Client: My target is an OmpA family protein from Fibrobacter, possibly just one domain of it: MRVGRDFKGGLYSVVVTDSVITLRSNAFEQGSACLNPSVKKALKQIAPILAKKMKDFPNISVQFEGHTDAASVMGISTDVSKNCAVYDDNYSLSAGRAREARKALLNTVKGDKSISRRISVVGYGPDHLKNPHNPRADENRRVEIRLVARDAF

The starting nanobody is: QVQLVESGGGLVQAGGSLRLSCAASGFTFRISADHWYRQAPGKEREWVAAISRSGGFIHYADSVKGRFTISRDNAKNTVYLQMNSLKPEDTAVYYCNVKEDVSFLGTATYWGQGTQVTVSS

Here is the predicted structure of the unmutated complex.
Amino acid sequence: MRVGRDFKGGLYSVVVTDSVITLRSNAFEQGSACLNPSVKKALKQIAPILAKKMKDFPNISVQFEGHTDAASVMGISTDVSKNCAVYDDNYSLSAGRAREARKALLNTVKGDKSISRRISVVGYGPDHLKNPHNPRADENRRVEIRLVARDAF
Amino acid sequence: QVQLVESGGGLVQAGGSLRLSCAASGFTFRISADHWYRQAPGKEREWVAAISRSGGFIHYADSVKGRFTISRDNAKNTVYLQMNSLKPEDTAVYYCNVKEDVSFLGTATYWGQGTQVTVSS
Repeated sequence: MRVGRDFKGGLYSVVVTDSVITLRSNAFEQGSACLNPSVKKALKQIAPILAKKMKDFPNISVQFEGHTDAASVMGISTDVSKNCAVYDDNYSLSAGRAREARKALLNTVKGDKSISRRISVVGYGPDHLKNPHNPRADENRRVEIRLVARDAF
Repeated sequence: QVQLVESGGGLVQAGGSLRLSCAASGFTFRISADHWYRQAPGKEREWVAAISRSGGFIHYADSVKGRFTISRDNAKNTVYLQMNSLKPEDTAVYYCNVKEDVSFLGTATYWGQGTQVTVSS
């Protein structure tokens, strides 16, 4: 599934592979943790499918993994209404973005604690660059949504 | 060819017990989970219980919590449903069901033929 091209008609904002969903940097409003509307819509469409997957497999959890590029956060966000999160570094920014994505997905399936308790958020900041040869590249800024099996096969 | 064979159904008095078995064959040992469903006459099929392949993660429908126990024997590749304190409303065909994780959004589903459980008053 591919959703939400940027304003310039370039890359999709949401990419689904066999193993991970990636929200790329253009899934968020510039300089914030706010999701653009097309990404919120995509997450609402994915939510019931993911919820069914989690009910079908009691050992599967979901992790929302936030990532930044290597640039330092230049300011502090204290205004949730403007930036959708409070943050003062790349770890809190990436966690805020991952949390906003989790929130948007859960809005469709709210009230089911068996689902919400099995969805976690982590902010990795710049510790796992997708392109280490270009540490400031847009592709480093992303949220990855990953299925995690709690017991080994 | 995935095959699921249920056994252990029958007629039992209210308050009694039955143990259902589901023997599975033909699976690859990817991520999978075993389920029991039941369908009473005139009702939609309802979910009863789930267990992960390791046996470490278990869930029950509220209607059976405390009375039913799902378990598995990995050496025999068999899933069990121990049904205690049976009530007439537990009367149904019980189905073994296996789900296999094939991709992030994809799930393969397999059903047994069902076994009748009848609980008399």

How does it sit?

Consultant: All structures and outcomes here are computed, so better or worse reflects a prediction, never a binding measurement. Numbering is sequential along each chain, with no antibody scheme.

The binder's CDR3 lies between a target helix and nearby strands. Its Phe104 packs among target Ile21, Leu50, Ile145 and Leu147, while making a backbone hydrogen bond with target Asp18. Binder Asp101 forms a salt bridge with target Lys53. Binder Ile31 and Ala33, in CDR1, meet the target's Phe57. CDR2, which has its own Phe57, covers target Pro58, Asn59, Arg150 and Asp151.

Client: What does binder Glu100 to Asn do in the opening round?

Consultant: The design is far less likely to bind, by the model, and has no reliable pose. This CDR3 glutamate only grazes target Phe57, so contacts don't explain the loss.

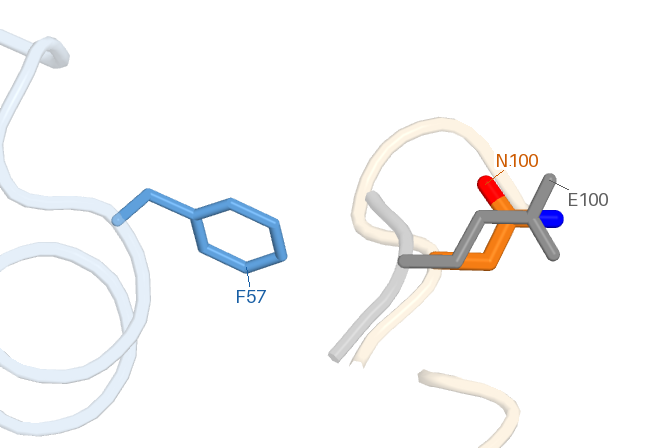
Glu100 to Asn, overlaid on the earlier pose near target Phe57, with the old side chain gray, the new orange and target residues blue. Each close-up shows one of several predicted models, with close polar atoms joined by dashes; only those that persist from model to model count as bonds in the text.

Client: And binder Phe104 to Asn?

Consultant: Predicted affinity is far lower, with no dependable placement. The ring fills a largely hydrophobic pocket, and a small polar amide is probably a poor substitute there. The starting design remains the running best.

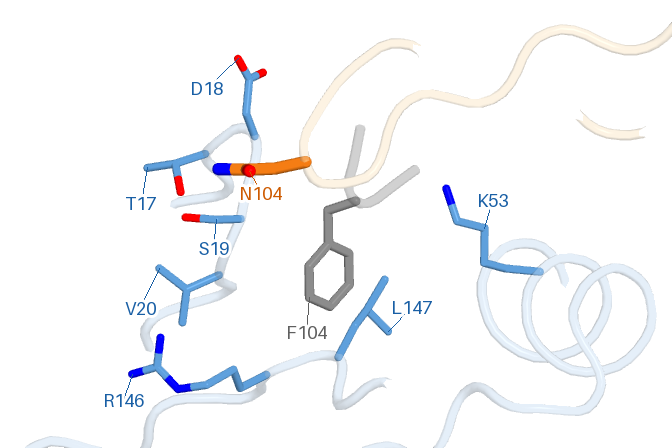
Phe104 to Asn, overlaid on the earlier pose near target Asp18, Val20 and Leu147.

Client: What about Ala33 to Phe in CDR1?

Consultant: It underperforms badly in silico. Alanine packs on target Phe57, and the ring reaches target Pro58 and Asn59 too. But binder His35 loses its hydrogen bond and packing with target Asp56, and binder Ser52 leaves Asn59. The bulk probably pushes its neighbours out of position.

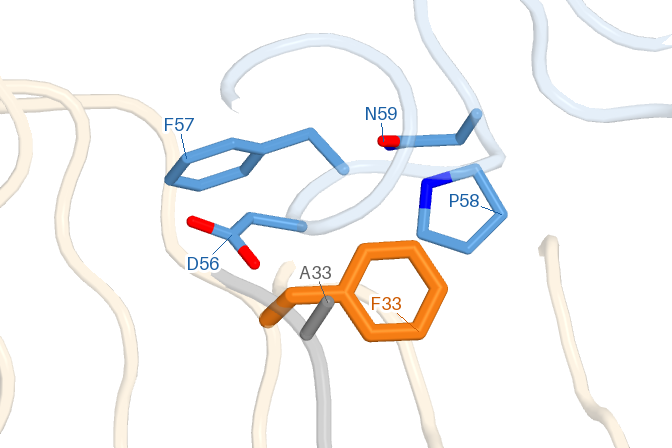
Ala33 to Phe beside target Asp56, Phe57, Pro58 and Asn59.

Client: Suppose the binder gets Ile31 to Thr and Phe104 to Leu.

Consultant: That pair is predicted to bind more tightly and becomes the running best. Thr31 gives up target Phe153 and only brushes target Phe57. Leu104 keeps the Asp18 backbone bond and packing on target Ser19, Val20 and Ile21, but reaches less deeply. A smaller hydrophobic group may fit more comfortably, though either edit could be responsible.

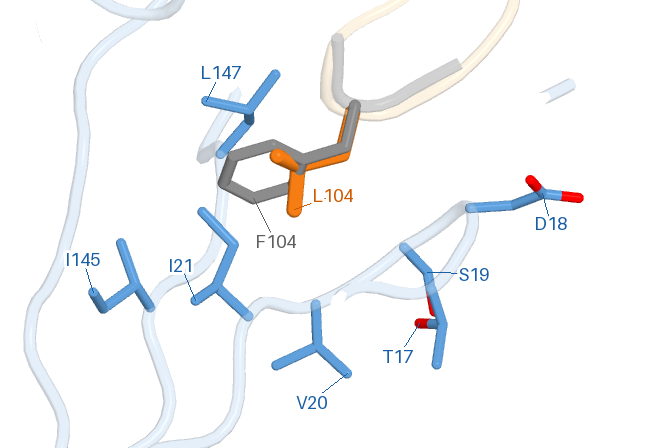
Phe104 to Leu near target Asp18, Ser19, Val20 and Ile21.

Client: How about binder Val102 to Ile, with Leu104 back to Phe?

Consultant: Predicted affinity is lower, so both are dropped. Either residue at 102 hardly meets target Lys53. The ring regains target Leu50, Ile145 and Leu147, and binder Thr107 gains a hydrogen bond to Lys53. Added contacts don't guarantee improvement, and the blame can't be divided.

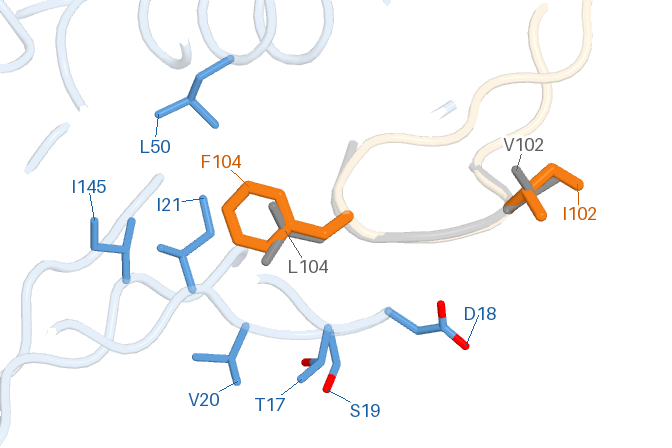
Leu104 to Phe and Val102 to Ile, with target Ile21, Leu50 and Ile145.

Client: What does Glu100 to Asn do in this running best?

Consultant: It is again predicted to be very harmful, leaving no trustworthy pose. With so little contact between the glutamate and target Phe57, an effect on CDR3's shape is possible, but that is conjecture.

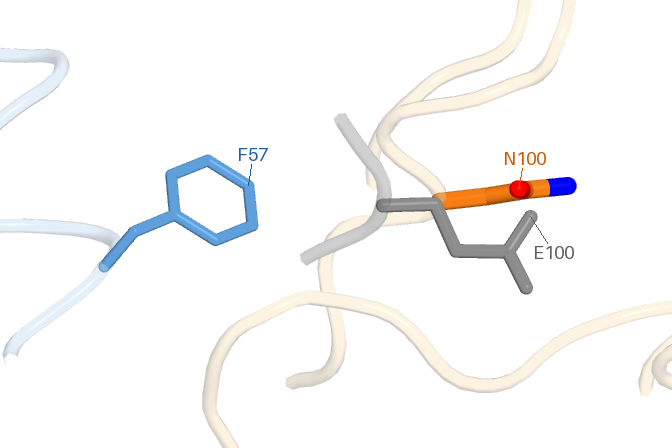
Glu100 to Asn, superimposed on the earlier pose beside target Phe57.

Client: And binder Ser52 to Gln with Glu100 to Asp?

Consultant: The pair is less likely to bind, by the model. In CDR2, Gln52 gains a hydrogen bond to target Asn59, but both 52 and binder Ser54 lose theirs to target Asp151. That trade may be costly, although Asp100, still marginal against target Phe57, could contribute.

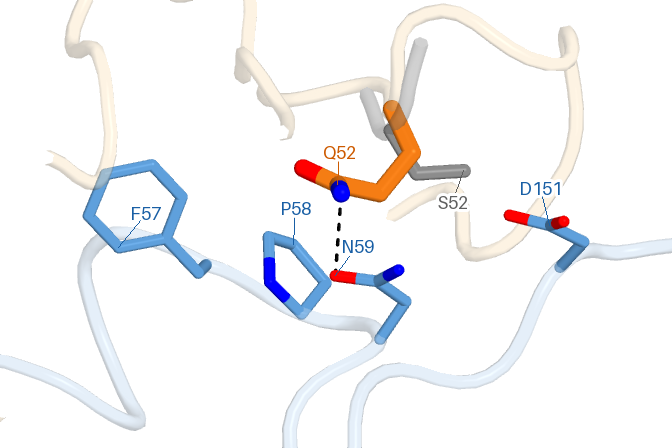
Ser52 to Gln near target Asn59 and Asp151.

Client: What happens with Asp101 to Met in CDR3?

Consultant: It outperforms the running best in silico and replaces it. The salt bridge to target Lys53 goes, but methionine keeps packing on target Lys53 and Phe57 and extends to Ile60 and Leu147. Binder Thr107 now hydrogen-bonds to Lys53. A flexible nonpolar chain seems to suit this hydrophobic patch better than a charge.

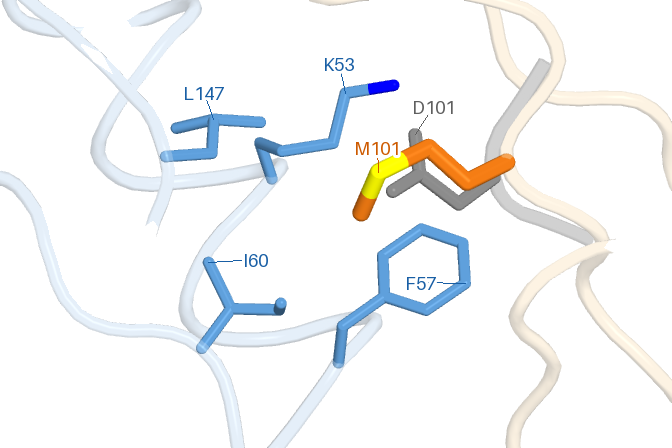
Asp101 to Met among target Lys53, Phe57, Ile60 and Leu147.

Client: Next, binder Thr31 to Asp and Leu104 to Ile?

Consultant: Predicted affinity is higher, and both carry forward. Thr31 packs on target Phe57 in the Met101 design, whereas Asp31 only skims it. Ile104 keeps leucine's contacts and adds packing on target Asp18, while binder Leu105 gains target Leu50. Isoleucine's branching may seat the loop better, but neither edit is tested alone.

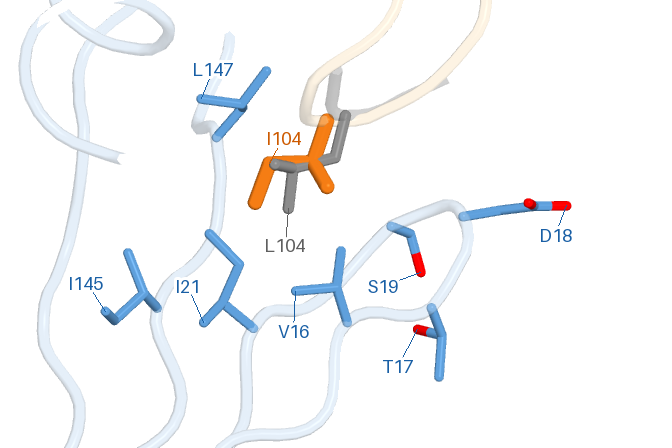
Leu104 to Ile beside target Asp18, Ile21 and Leu147.

Client: What about the binder's Phe57 to Tyr, with Met101 to Trp?

Consultant: That design is predicted to bind much more weakly. Both residues keep their predecessors' partners, but binder Ser103 loses its packing on target Asp18, and binder Leu105 leaves target Leu50. These CDR3 losses suggest crowding by tryptophan, without proving it.

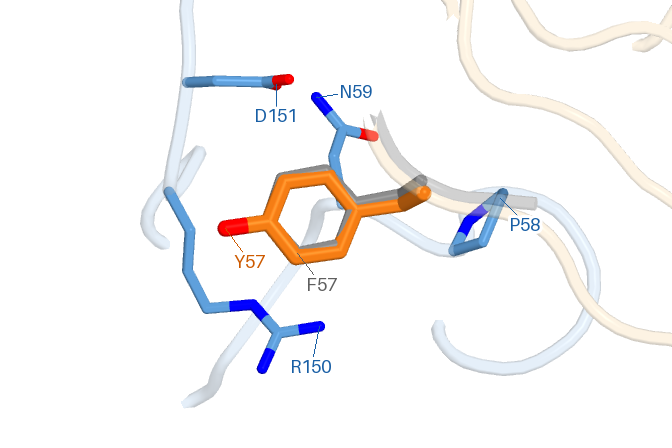
Binder Phe57 to Tyr against target Pro58, Asn59, Arg150 and Asp151.

Client: And binder Phe57 to Ala with Ile104 to Tyr?

Consultant: They are far less likely to bind, by the model. Ala57 loses target Arg150 and Asp151. Tyr104 reaches deeper and hydrogen-bonds to the backbone of target Ile145, while binder Leu105 loses target Leu50. Lost CDR2 coverage, an overfilled pocket or both could be responsible.

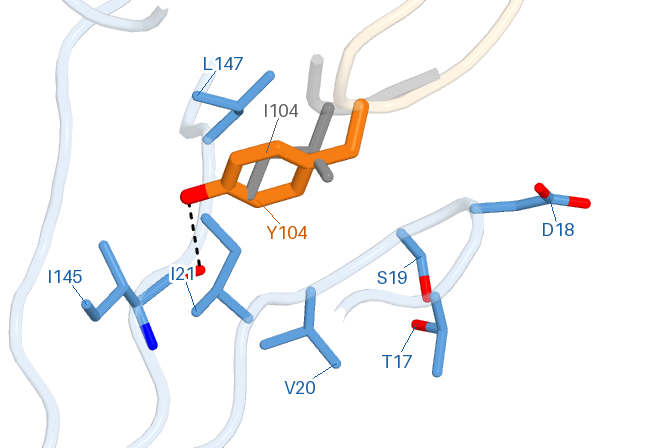
Ile104 to Tyr near target Ile21, Ile145 and Leu147.

Client: How does Ser54 to Arg fare in CDR2?

Consultant: Predicted affinity is about the same, so the running best stands. Serine's hydrogen bond to target Asp151 gives way to packing and hydrogen bonds with the backbone of target Ala152 and Phe153. The exchange appears to be even.

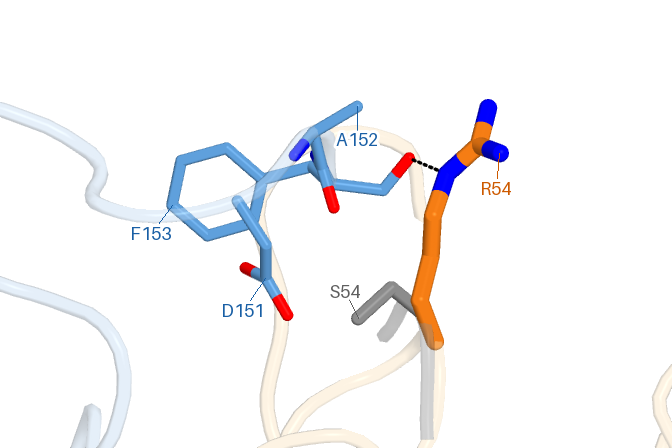
Ser54 to Arg beside target Asp151, Ala152 and Phe153.

Client: What if binder Phe57 to Tyr comes with Glu100 to Leu?

Consultant: The pair is predicted to be harmless, without earning a place. Tyr57 keeps the ring's packing and adds a hydrogen bond to the backbone of target Arg150. Leu100 stays at the fringe of target Phe57. Tyrosine looks tolerable, which strengthens the suspicion against Trp101 earlier.

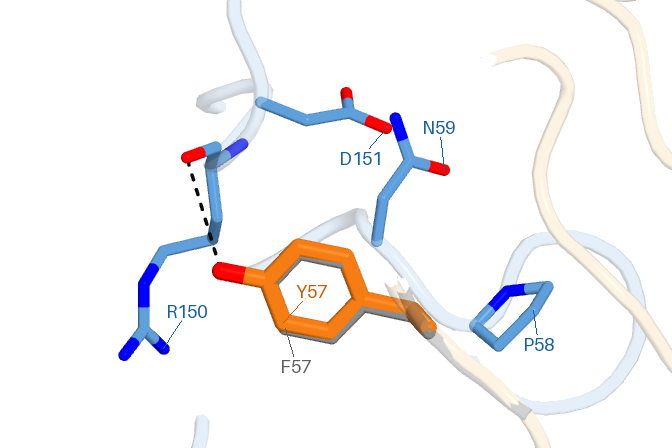
Binder Phe57 to Tyr near target Pro58 and Arg150.

Client: And Arg53 to Ser in CDR2?

Consultant: It performs about equally in silico and isn't kept. Arginine packs on target Phe153, while serine has no lasting contact, and binder Met101 slips off target Lys53. Neither contact seems essential.

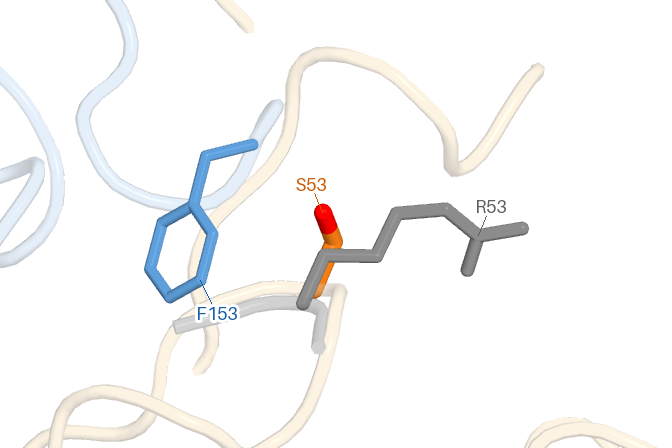
Arg53 to Ser beside target Phe153.

Client: What about Glu100 to Lys and Gly106 to Asn in CDR3?

Consultant: Predicted affinity hardly moves, so neither carries forward. Lys100 barely meets target Phe57, and Asn106 keeps glycine's backbone hydrogen bond to target Lys53, though binder Leu105 loses target Leu50. With leucine and lysine both tolerated at 100, lost negative charge is an unlikely explanation for the asparagine result there.

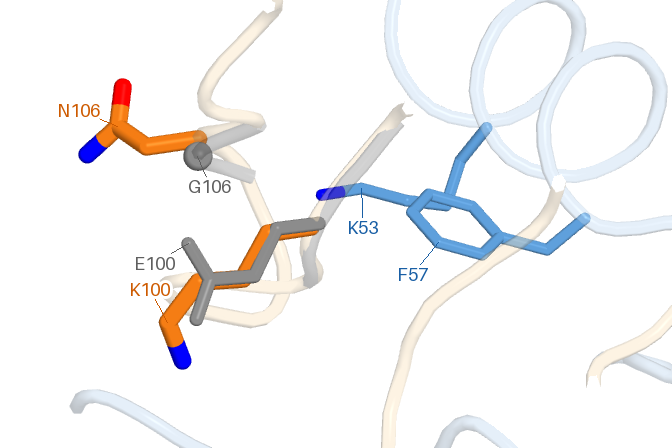
Gly106 to Asn and Glu100 to Lys near target Lys53 and Phe57.

Client: Now binder Ser32 to Leu with Thr107 to Tyr?

Consultant: They underperform in silico. Leu32, like serine, only grazes target Phe57. Tyr107 still packs there, but swaps threonine's hydrogen bond to target Lys53 for bonds to Lys52 and Asp56. These contacts don't clearly explain the decline or say which edit causes it.

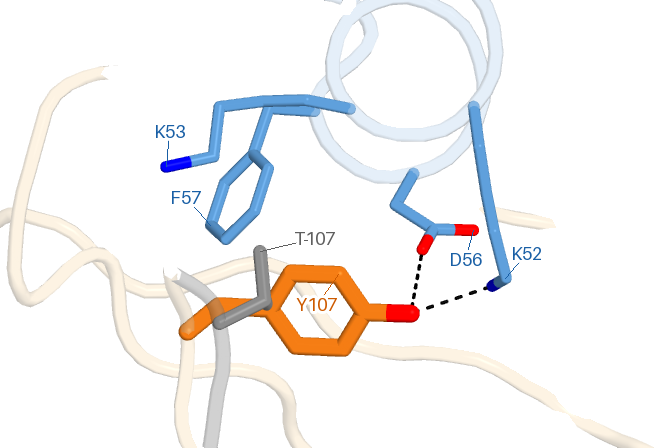
Thr107 to Tyr among target Lys52, Lys53, Asp56 and Phe57.

Client: What does the binder's Phe57 to Met do alone?

Consultant: It is about as likely to bind, by the model, and phenylalanine stays. Methionine keeps target Pro58 and Asn59 but loses Arg150 and Asp151. Alanine loses the same partners, so that loss alone probably doesn't explain the Ala57 and Tyr104 result.

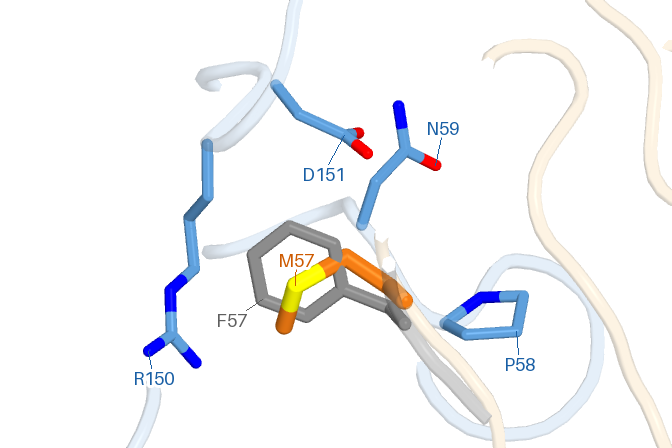
Binder Phe57 to Met near target Pro58, Asn59, Arg150 and Asp151.

Client: And binder Ser52 to Gly with Leu105 to Phe?

Consultant: The pair is predicted to bind more weakly. Gly52 loses the packing on target Asn59 and the hydrogen bond to Asp151. Phe105 keeps target Val16 and Ile49 but trades Leu50 for Met1, Ile21 and Ile46. Either the missing hydroxyl or the larger ring could be at fault.

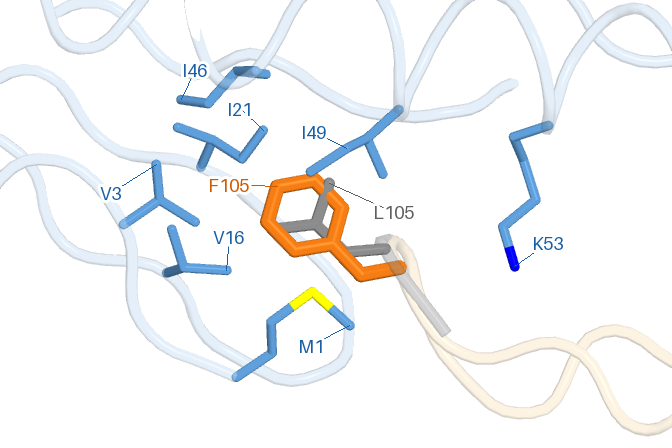
Leu105 to Phe among target Met1, Val16, Ile21, Ile46 and Ile49.

Client: Which design comes out best overall?

Consultant: The one with Asp31, Met101 and Ile104. It has a confidently modelled interface and far higher predicted affinity than the start.

Its sequence is: QVQLVESGGGLVQAGGSLRLSCAASGFTFRDSADHWYRQAPGKEREWVAAISRSGGFIHYADSVKGRFTISRDNAKNTVYLQMNSLKPEDTAVYYCNVKEMVSILGTATYWGQGTQVTVSS

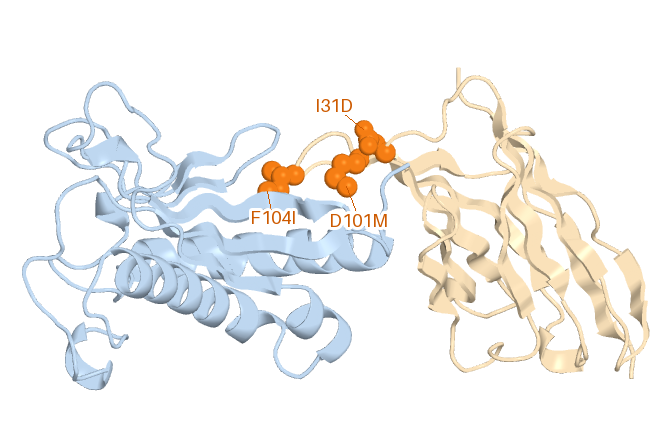
The final complex, with the target pale blue, the binder pale orange and side chains differing from the start as orange spheres.

Client: So what does this target want from a binder?

Consultant: The predictions favor medium-sized hydrophobic side chains in CDR3: methionine at 101 against target Phe57, Ile60 and Leu147, isoleucine or leucine at 104 by Val20 and Ile21, and leucine at 105 against Val16, Ile49 and Leu50. Backbone hydrogen bonds to target Asp18 and Lys53 accompany that packing.

Elsewhere they favor a small residue at binder 33, His35 bonded to target Asp56, Ser52 bonded to target Asp151, and an aromatic or methionine at binder 57 over target Pro58 and Asn59. Binder 53 and 54 look permissive, and 31 needs no large hydrophobic group.

They disfavor asparagine at binder 100 or 104 and phenylalanine at 33. Introducing aromatics at 101, 104, 105 or 107 also looks risky, though that evidence comes from paired edits. Here, a comfortable fit appears to matter more than extra contacts.